Tuning an antibody against a Clostridium Hpt domain

The target is an Hpt (histidine phosphotransfer) domain-containing protein from Clostridium. The binder is an antibody Fv with a heavy and a light chain.

Target sequence: MQERFLLELKEIGVDIDGAISRLCNNIDLYKKLLNKFLEDKNFEMLIDSLENSDYKNIEIYAHTLKGLSGNLGFVELSKTCAEMVESIRKEELDSLSNIEEKIKSQYMELTTLIRMF

Starting design: VH: EVQLVESGAEVKKPGASVKVSCKASGYTFDHYLIHWVRQAPGQRLEWMGWIMDVSGRTKYSQKFQDRVTITRDTSASTAYMELSSLRSEDTAIYYCARLDLTTVITDGDITILRTWYWGQGTLVTVSS VL: QSALTQPASVSGSPGQSITISCTGTSSVDIGDSPVSWFQQHPGKAPKLMLYDNSNRRSGVSSRFSGSKSGNTASLTISGLQAEDEADYYCSSVTEGALYVFGGGTKLTVL

Predicted structure:
């Protein structure tokens, strides 16, 4: 039986099958990890670093959030975090505001869906 | 405390459309949904759909999905519900309701508070 | 029909306790879903009483309590008072992130 919110996550591009497969098909563990993602500080720390123009920490937190997102199947959030890391490394700082807004929107949509259940 | 103020009462003819607005005391970056729920005179509450403000994503009741459109203007902290092809049985009070999905962290544990706030209701009368 | 089944009416005398049930149908399972309870007086908007099955909203009397077992949620009102006379609705989220309301229960205080 499909979980109540799995359809909603799939519709926004979450690779649920890949994530659950990496967990040895443990759907209950995946649900636990989704809830633990709500406790993760990397998004908050990334936003704080952006507000302070702390480019070293922006890169660290964006790279960490990229990895966490990838593990949970959040493919689009992981890709957008990768874009931010690349922009920092190339010193293309004019694009950071647009990438930040995209990360905020993707993160907020994912976490809102998870909080519903 | 969150407050929701809806637009004023409407009188419509069958076949017309109505668009009701719902202005909220908004939270920036808060996790919430705006629901639309109607109640015909003397009848039960009936869920119509919701919108997630941050993305504009919507979900609709199967009963209404062909006639309802829910939108929002994030800069105005306002959601809208438009119901088309009105019939006399669409005469009802239309409520907006905000569901906040707030988090509280205590000793590293997260708790989600799922609290609801309701608008005052908008009477829509459909008559010939 | 309503996707959540509530009794059409319940009644009790002042000072007594009553319980209103809310049961998912064969197509709506609330066992793992959060249930909210709303009170509605005539001519007024609904008011949140309980959320997450058993948590009282700030300012709601401790006479109101909630529980859930299996596919049935319950609202209990102890020490009934005249102002408790109202309609009561349960609500939850279902598969596909759709929301449903119960058919409502009219509470009469005799």
């Amino acid at each position: 039986m499909q979980e109540r919110f799995l359809l909603e996550l799939k519709e926004i591009g979450v690779d649920i099958d890949g994530a659950i497969s990496r967990l040895c098909n443990n759907i209950d563990l995946y649900k636990k990890l989704l809830n633990k993602f709500l406790e993760d500080k990397n998004f908050e720390m990334l936003i704080d670093s952006l507000e302070n123009s702390d480019y070293k920490n922006i890169e660290i937190y964006a790279h960490t959030l990229k990895g966490l997102s990838g593990n949970l199947g959040f493919v689009e959030l992981s890709k957008t975090c990768a874009e931010m890391v690349e922009s920092i490394r190339k010193e293309e700082l004019d694009s950071l505001s647009n990438i930040e807004e995209k990360i905020k929107s993707q993160y907020m949509e994912l976490t809102t869906l998870i909080r519903m259940f | 405390e969150v407050q929701l103020v809806e637009s004023g009462a409407e009188v419509k003819k069958p076949g017309a459309s109505v668009k009701v607005s719902c202005k909220a005391s908004g939270y920036t970056f808060d996790h919430y949904l705006i629901h639309w729920v109607r109640q015909a005179p003397g009848q039960r509450l009936e869920w119509m759909g919701w919108i997630m403000d941050v993305s504009g994503r919507t979900k609709y009741s199967q009963k209404f999905q062909d006639r309802v459109t829910i939108t929002r203007d994030t800069s105005a902290s306002t959601a809208y519900m438009e119901l088309s092809s009105l019939r006399s049985e669409d005469t009802a009070i239309y409520y907006c309701a905000r569901l906040d999905l707030t988090t509280v962290i205590t000793d590293g544990d997260i708790t989600i508070l799922r609290t609801w706030y309701w608008g005052q209701g908008t009477l829509v009368t459909v008559s010939s | 029909q309503s996707a959540l089944t509530q009794p059409a009416s319940v009644s009790g005398s002042p000072g007594q306790s009553i319980t209103i049930s809310c049961t998912g149908t064969s197509s709506v399972d609330i066992g793992d879903s959060p249930v909210s309870w709303f009170q509605q007086h005539p001519g007024k908007a609904p008011k949140l009483m309980l959320y997450d099955n058993s948590n009282r909203r700030s300012g709601v009397s401790s006479r109101f309590s909630g529980s859930k077992s299996g596919n049935t949620a319950s609202l209990t009102i102890s020490g009934l008072q005249a102002e408790d006379e109202a309609d009561y609705y349960c609500s939850s989220v279902t598969e596909g992130a759709l929301y449903v309301f119960g058919g409502g229960t009219k509470l009469t205080v005799l």

The site is mostly helical and draws on three stretches of the target: Q2 to I12, N35 to E39, and S105 to F117. Every structure and binding outcome here is computed, and none is measured. Numbering runs sequentially along each chain. Antibody residues are marked heavy or light, and unmarked residues belong to the target. Each candidate is built on the best design so far, the current lead, and compared with it.

1. Q: How does heavy V54A affect the predicted favourability of binding? A: It goes up. In CDR-H2, alanine rests against M108 just as valine does, while heavy F29 loses touch with K104 and heavy R57 with I12. The smaller side chain may fit more comfortably, though the contacts don't explain the gain. This candidate becomes the current lead.

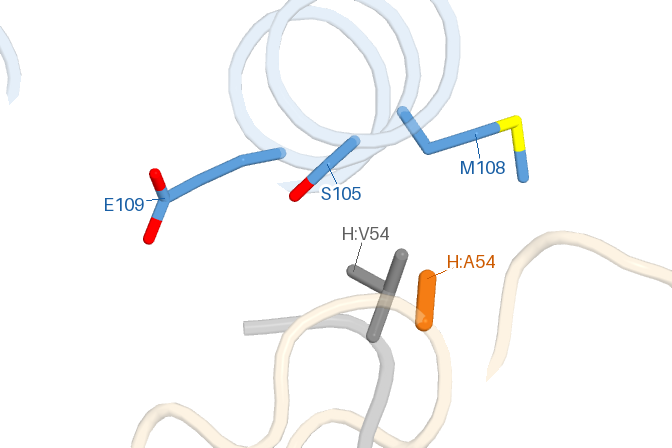
Heavy V54A near S105, M108 and E109, with the old side chain gray, the new one orange and target residues blue. Each close-up shows one of several predicted models, with close polar atoms joined by dashes; the discussion ignores those that don't recur across predictions.

2. Q: How does the heavy I110V candidate compare with the current lead in predicted affinity? A: It matches it closely. One carbon shorter, this CDR-H3 side chain still meets L38 and E39 but no longer reaches N35, a contact that seems dispensable. The lead keeps isoleucine.

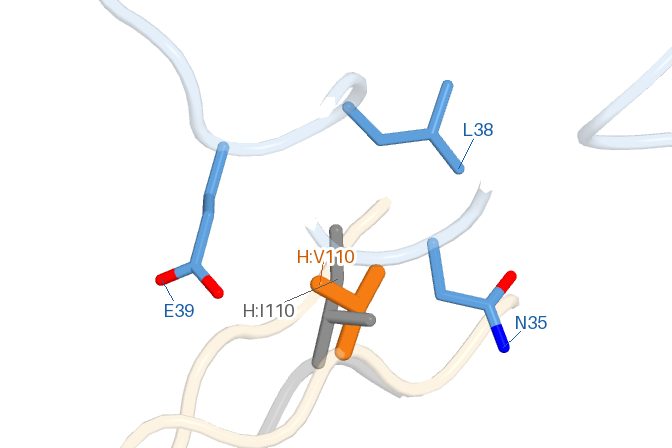
Heavy I110V beside N35, L38 and E39.

3. Q: If I introduce light D29W, does modelled binding go down? A: No, it holds steady. The CDR-L1 aspartate makes a backbone hydrogen bond to R4, whereas tryptophan leans on M1 instead. One contact may offset the other, and the swap is not kept.

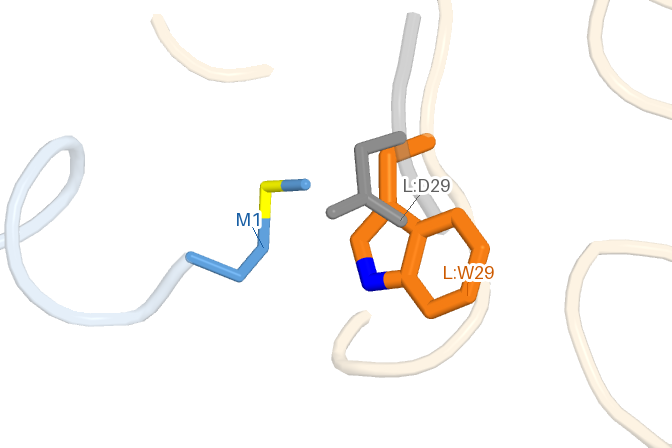
Light D29W next to M1.

4. Q: Could light P34S boost predicted affinity? A: No, binding likely stays level. This CDR-L1 proline only grazes M116, and serine makes no lasting contact, so there is apparently little to lose. Proline stays.

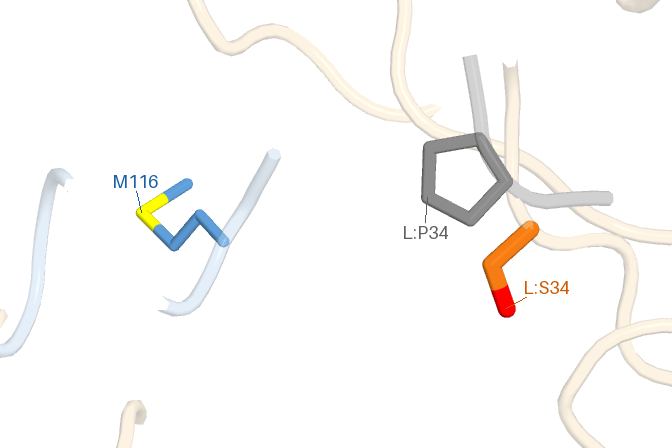
Light P34S with M116.

5. Q: Quick check on light D32I: predicted gain, loss or wash? A: A large loss. The CDR-L1 aspartate hardly brushes F117, yet with isoleucine the antibody cannot be placed reliably on the target. So faint a contact doesn't explain this. Perhaps the loop needs a polar residue here to hold its shape. The swap is dropped.

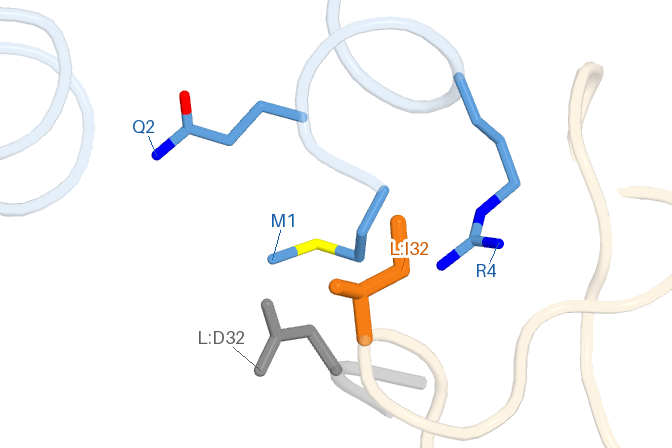
Light D32I, overlaid on the earlier design's pose, with M1, Q2 and R4.

6. Q: What do heavy H31N, heavy T103L and light G96Y together do to computed binding? A: They strengthen it. In CDR-H1, asparagine gives up some of histidine's packing but keeps the hydrogen bonds to T111 and R115 and adds one to T112. Its amide can both donate and accept, which suits these hydroxyls.

In CDR-H3, leucine keeps threonine's contact with R115 and extends to nonpolar L38, which heavy I110 releases. In CDR-L3, tyrosine lies against L7, where glycine only skims E8. Heavy R57 also regains I12. This candidate cannot separate the three contributions, and all three swaps enter the current lead.

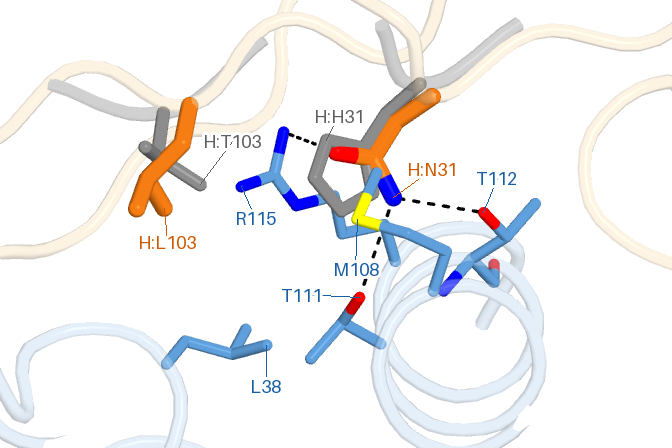
Heavy H31N and T103L among L38, M108, T111, T112 and R115.

7. Q: How does a candidate with heavy M52T, A54N and I112W compare in predicted affinity? A: It falls far short of the current lead. In the lead, heavy M52 touches E109, T112 and L113, heavy A54 meets M108, and heavy I112 in CDR-H3 lies against R115. The candidate has no trustworthy bound arrangement to inspect. Added polarity in CDR-H2 or the bulky tryptophan could be responsible, but no swap can be singled out. None is kept.

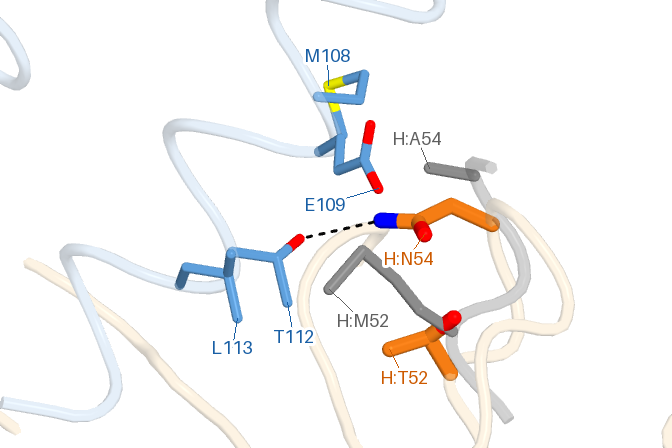
Heavy M52T and A54N with M108, E109, T112 and L113.

8. Q: If I introduce heavy L33T, heavy L101V and light E95N, does predicted binding go down? A: Yes, it drops. Threonine at heavy 33 in CDR-H1 still touches M116, but offers less nonpolar surface. Valine at heavy 101 in CDR-H3 keeps its hold on R115 while trading M116 for T112. Asparagine at light 95 in CDR-L3 gains L7 and a backbone hydrogen bond with E8, but forfeits the salt bridge to R4.

Nearby, heavy R57 switches its salt bridge from E11 to E109, and heavy W50 gains L113. Thinner cover for M116 and the lost charge pair with R4 are both plausible causes. The lead is unchanged.

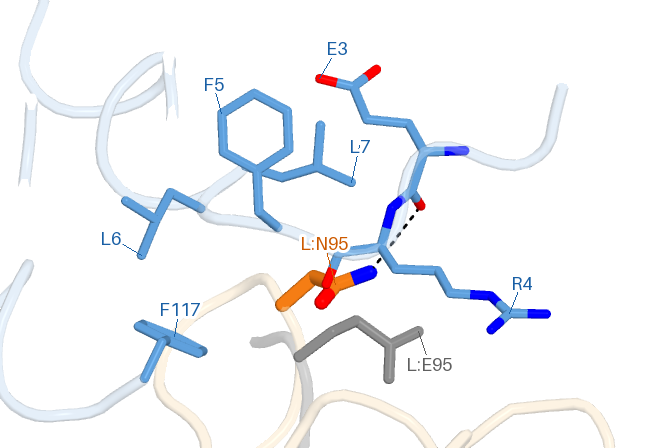
Light E95N with E3, R4, F5, L6, L7 and F117.

9. Q: Could heavy M52Q boost predicted affinity? A: No, it likely reduces it. Glutamine in this CDR-H2 position retains T112 but loses methionine's contacts with E109 and L113. Heavy S55 loses its hydrogen bond to E109, and light Y99 lets go of M116. Heavy R57 gains a salt bridge to E109 and heavy R114 a hydrogen bond to the M116 backbone, apparently without making up the difference. A polar amide probably suits the surface by L113 poorly, so methionine stays.

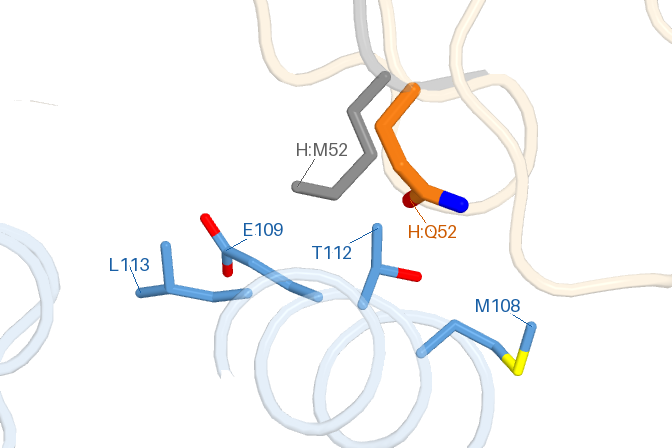
Heavy M52Q facing M108, E109, T112 and L113.

10. Q: Heavy M52I: predicted gain, loss or wash? A: Gain. Like glutamine, isoleucine gives up E109, but it holds both T112 and L113. Around it, heavy L33 picks up T112 and heavy W50 picks up L113. Heavy R57 reaches E109 and loses its salt bridge to E11, while light D32 leaves M1. Taken with the glutamine result, this suggests a compact hydrophobic side chain fits best and lets its neighbours close in. This is now the current lead.

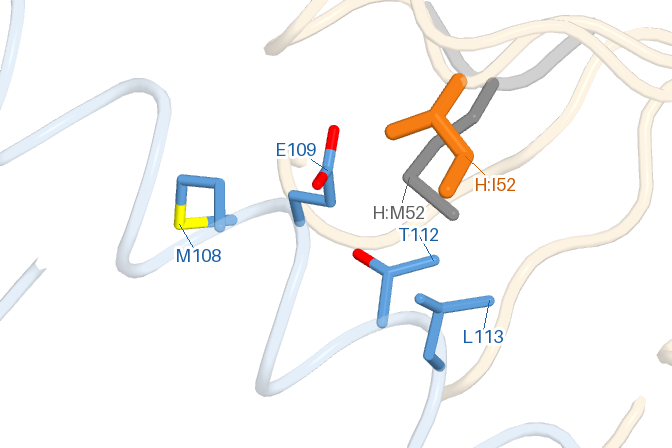
Heavy M52I facing M108, E109, T112 and L113.

11. Q: How does heavy G108S affect the predicted favourability of binding? A: It is essentially unaffected. The CDR-H3 glycine just grazes E39, and serine finds no stable partner. Light D32 slips off Q2 at no evident cost. Heavy 108 seems peripheral, and glycine stays.

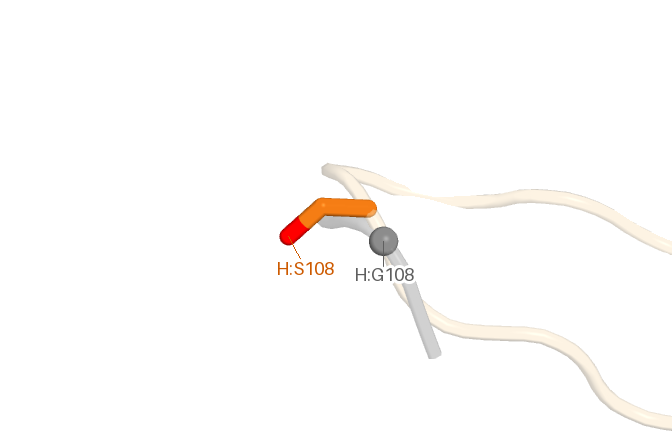
Heavy G108S, with no target residue near enough to draw.

12. Q: How does the light Y96G candidate compare with the current lead in predicted affinity? A: It falls short. Restoring glycine removes the ring that covers L7 and E11, leaving only a faint touch on E8. Neighbouring light E95 also loses L7 and its backbone hydrogen bond with E8. This isolates one swap from candidate 6 and shows that the tyrosine contributes in the model, perhaps by steadying the loop as well as by packing. It stays.

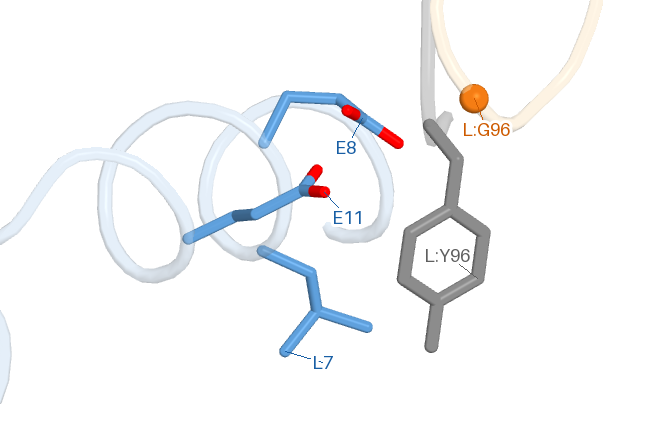
Light Y96G beside L7, E8 and E11.

13. Q: If I introduce light R57S, does modelled binding go down? A: No, it holds steady. Neither arginine nor serine at this CDR-L2 position stays in contact with the target, which probably explains the indifference. Heavy L101 loses T112 without apparent penalty. The swap is not carried forward.

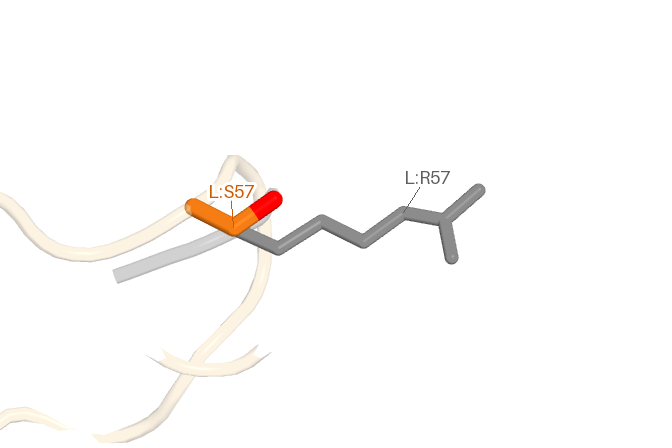
Light R57S, with no target residue close enough to show.

14. Q: Could heavy L103V, light P34F and light Y96G together boost predicted affinity? A: No, they likely reduce it. Valine keeps R115 but no longer reaches L38. Phenylalanine only brushes F117, where proline brushes both M116 and F117. Glycine again gives up L7 and E11.

Elsewhere, heavy W50 loses L113, light E95 loses L7, and heavy R57 moves its salt bridge from E109 to E11. Light Y96G is already unfavourable alone, so the other two swaps cannot be judged here. None is kept.

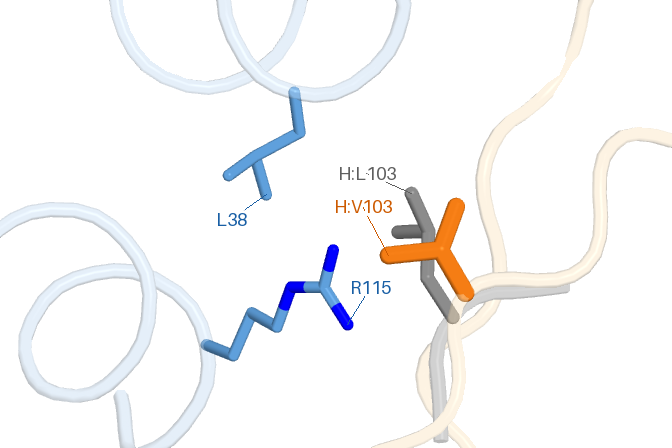
Heavy L103V with L38 and R115.

15. Q: Quick check on heavy S55G: predicted gain, loss or wash? A: Loss. The CDR-H2 serine sits against E109 and hydrogen bonds to it, while glycine only skims S105 and E109. Heavy R57 adds a backbone hydrogen bond to E109, and light Y96 loses E11. The pairing of hydroxyl and carboxylate probably matters, though glycine may also loosen the loop. Serine stays.

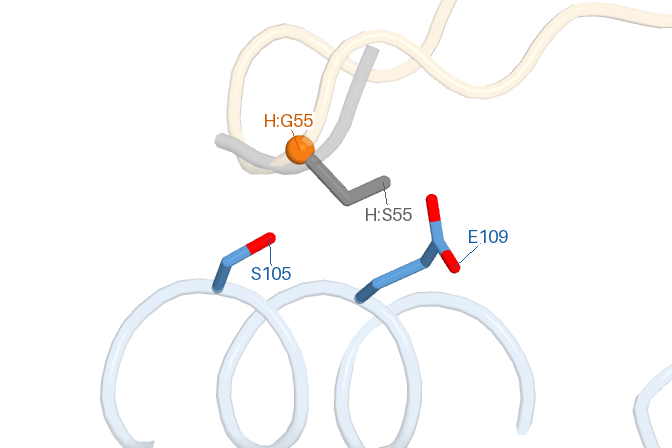
Heavy S55G near S105 and E109.

Candidate 10 is the best design overall, carrying heavy H31N, M52I, V54A and T103L plus light G96Y. It is predicted to bind far better than the starting design, with a confidently modelled interface.

Final design: VH: EVQLVESGAEVKKPGASVKVSCKASGYTFDNYLIHWVRQAPGQRLEWMGWIIDASGRTKYSQKFQDRVTITRDTSASTAYMELSSLRSEDTAIYYCARLDLTLVITDGDITILRTWYWGQGTLVTVSS VL: QSALTQPASVSGSPGQSITISCTGTSSVDIGDSPVSWFQQHPGKAPKLMLYDNSNRRSGVSSRFSGSKSGNTASLTISGLQAEDEADYYCSSVTEYALYVFGGGTKLTVL

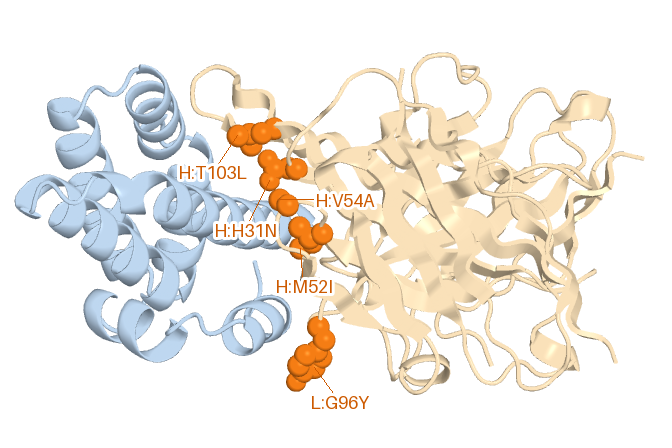
The whole final complex, with the target pale blue, the binder pale orange and side chains that differ from the start as orange spheres.

So what does this target want? Along the helix from M108 to M116, the predictions favour close nonpolar packing alongside well-placed hydrogen bonds. That means a small residue at heavy 54, a branched hydrophobe at heavy 52 against T112 and L113, and a hydroxyl at heavy 55 for E109. Near the target's N-terminus, they favour tyrosine at light 96 over L7 and E11.

Other features belong to the best model but are not tested singly. Heavy N31 hydrogen bonds to T111, T112 and R115, and heavy L103 spans L38 and R115. Heavy L33, W50 and L101 and light Y99 surround M116. Salt bridges join heavy R57 to E109, heavy K59 to E8, and light E95 to R4.

The swaps tried alone at heavy 108 and 110 and light 29, 34 and 57 make little predicted difference. The predictions argue against glutamine at heavy 52, glycine at heavy 55 or light 96, and especially isoleucine at light 32, despite how little that position touches the target.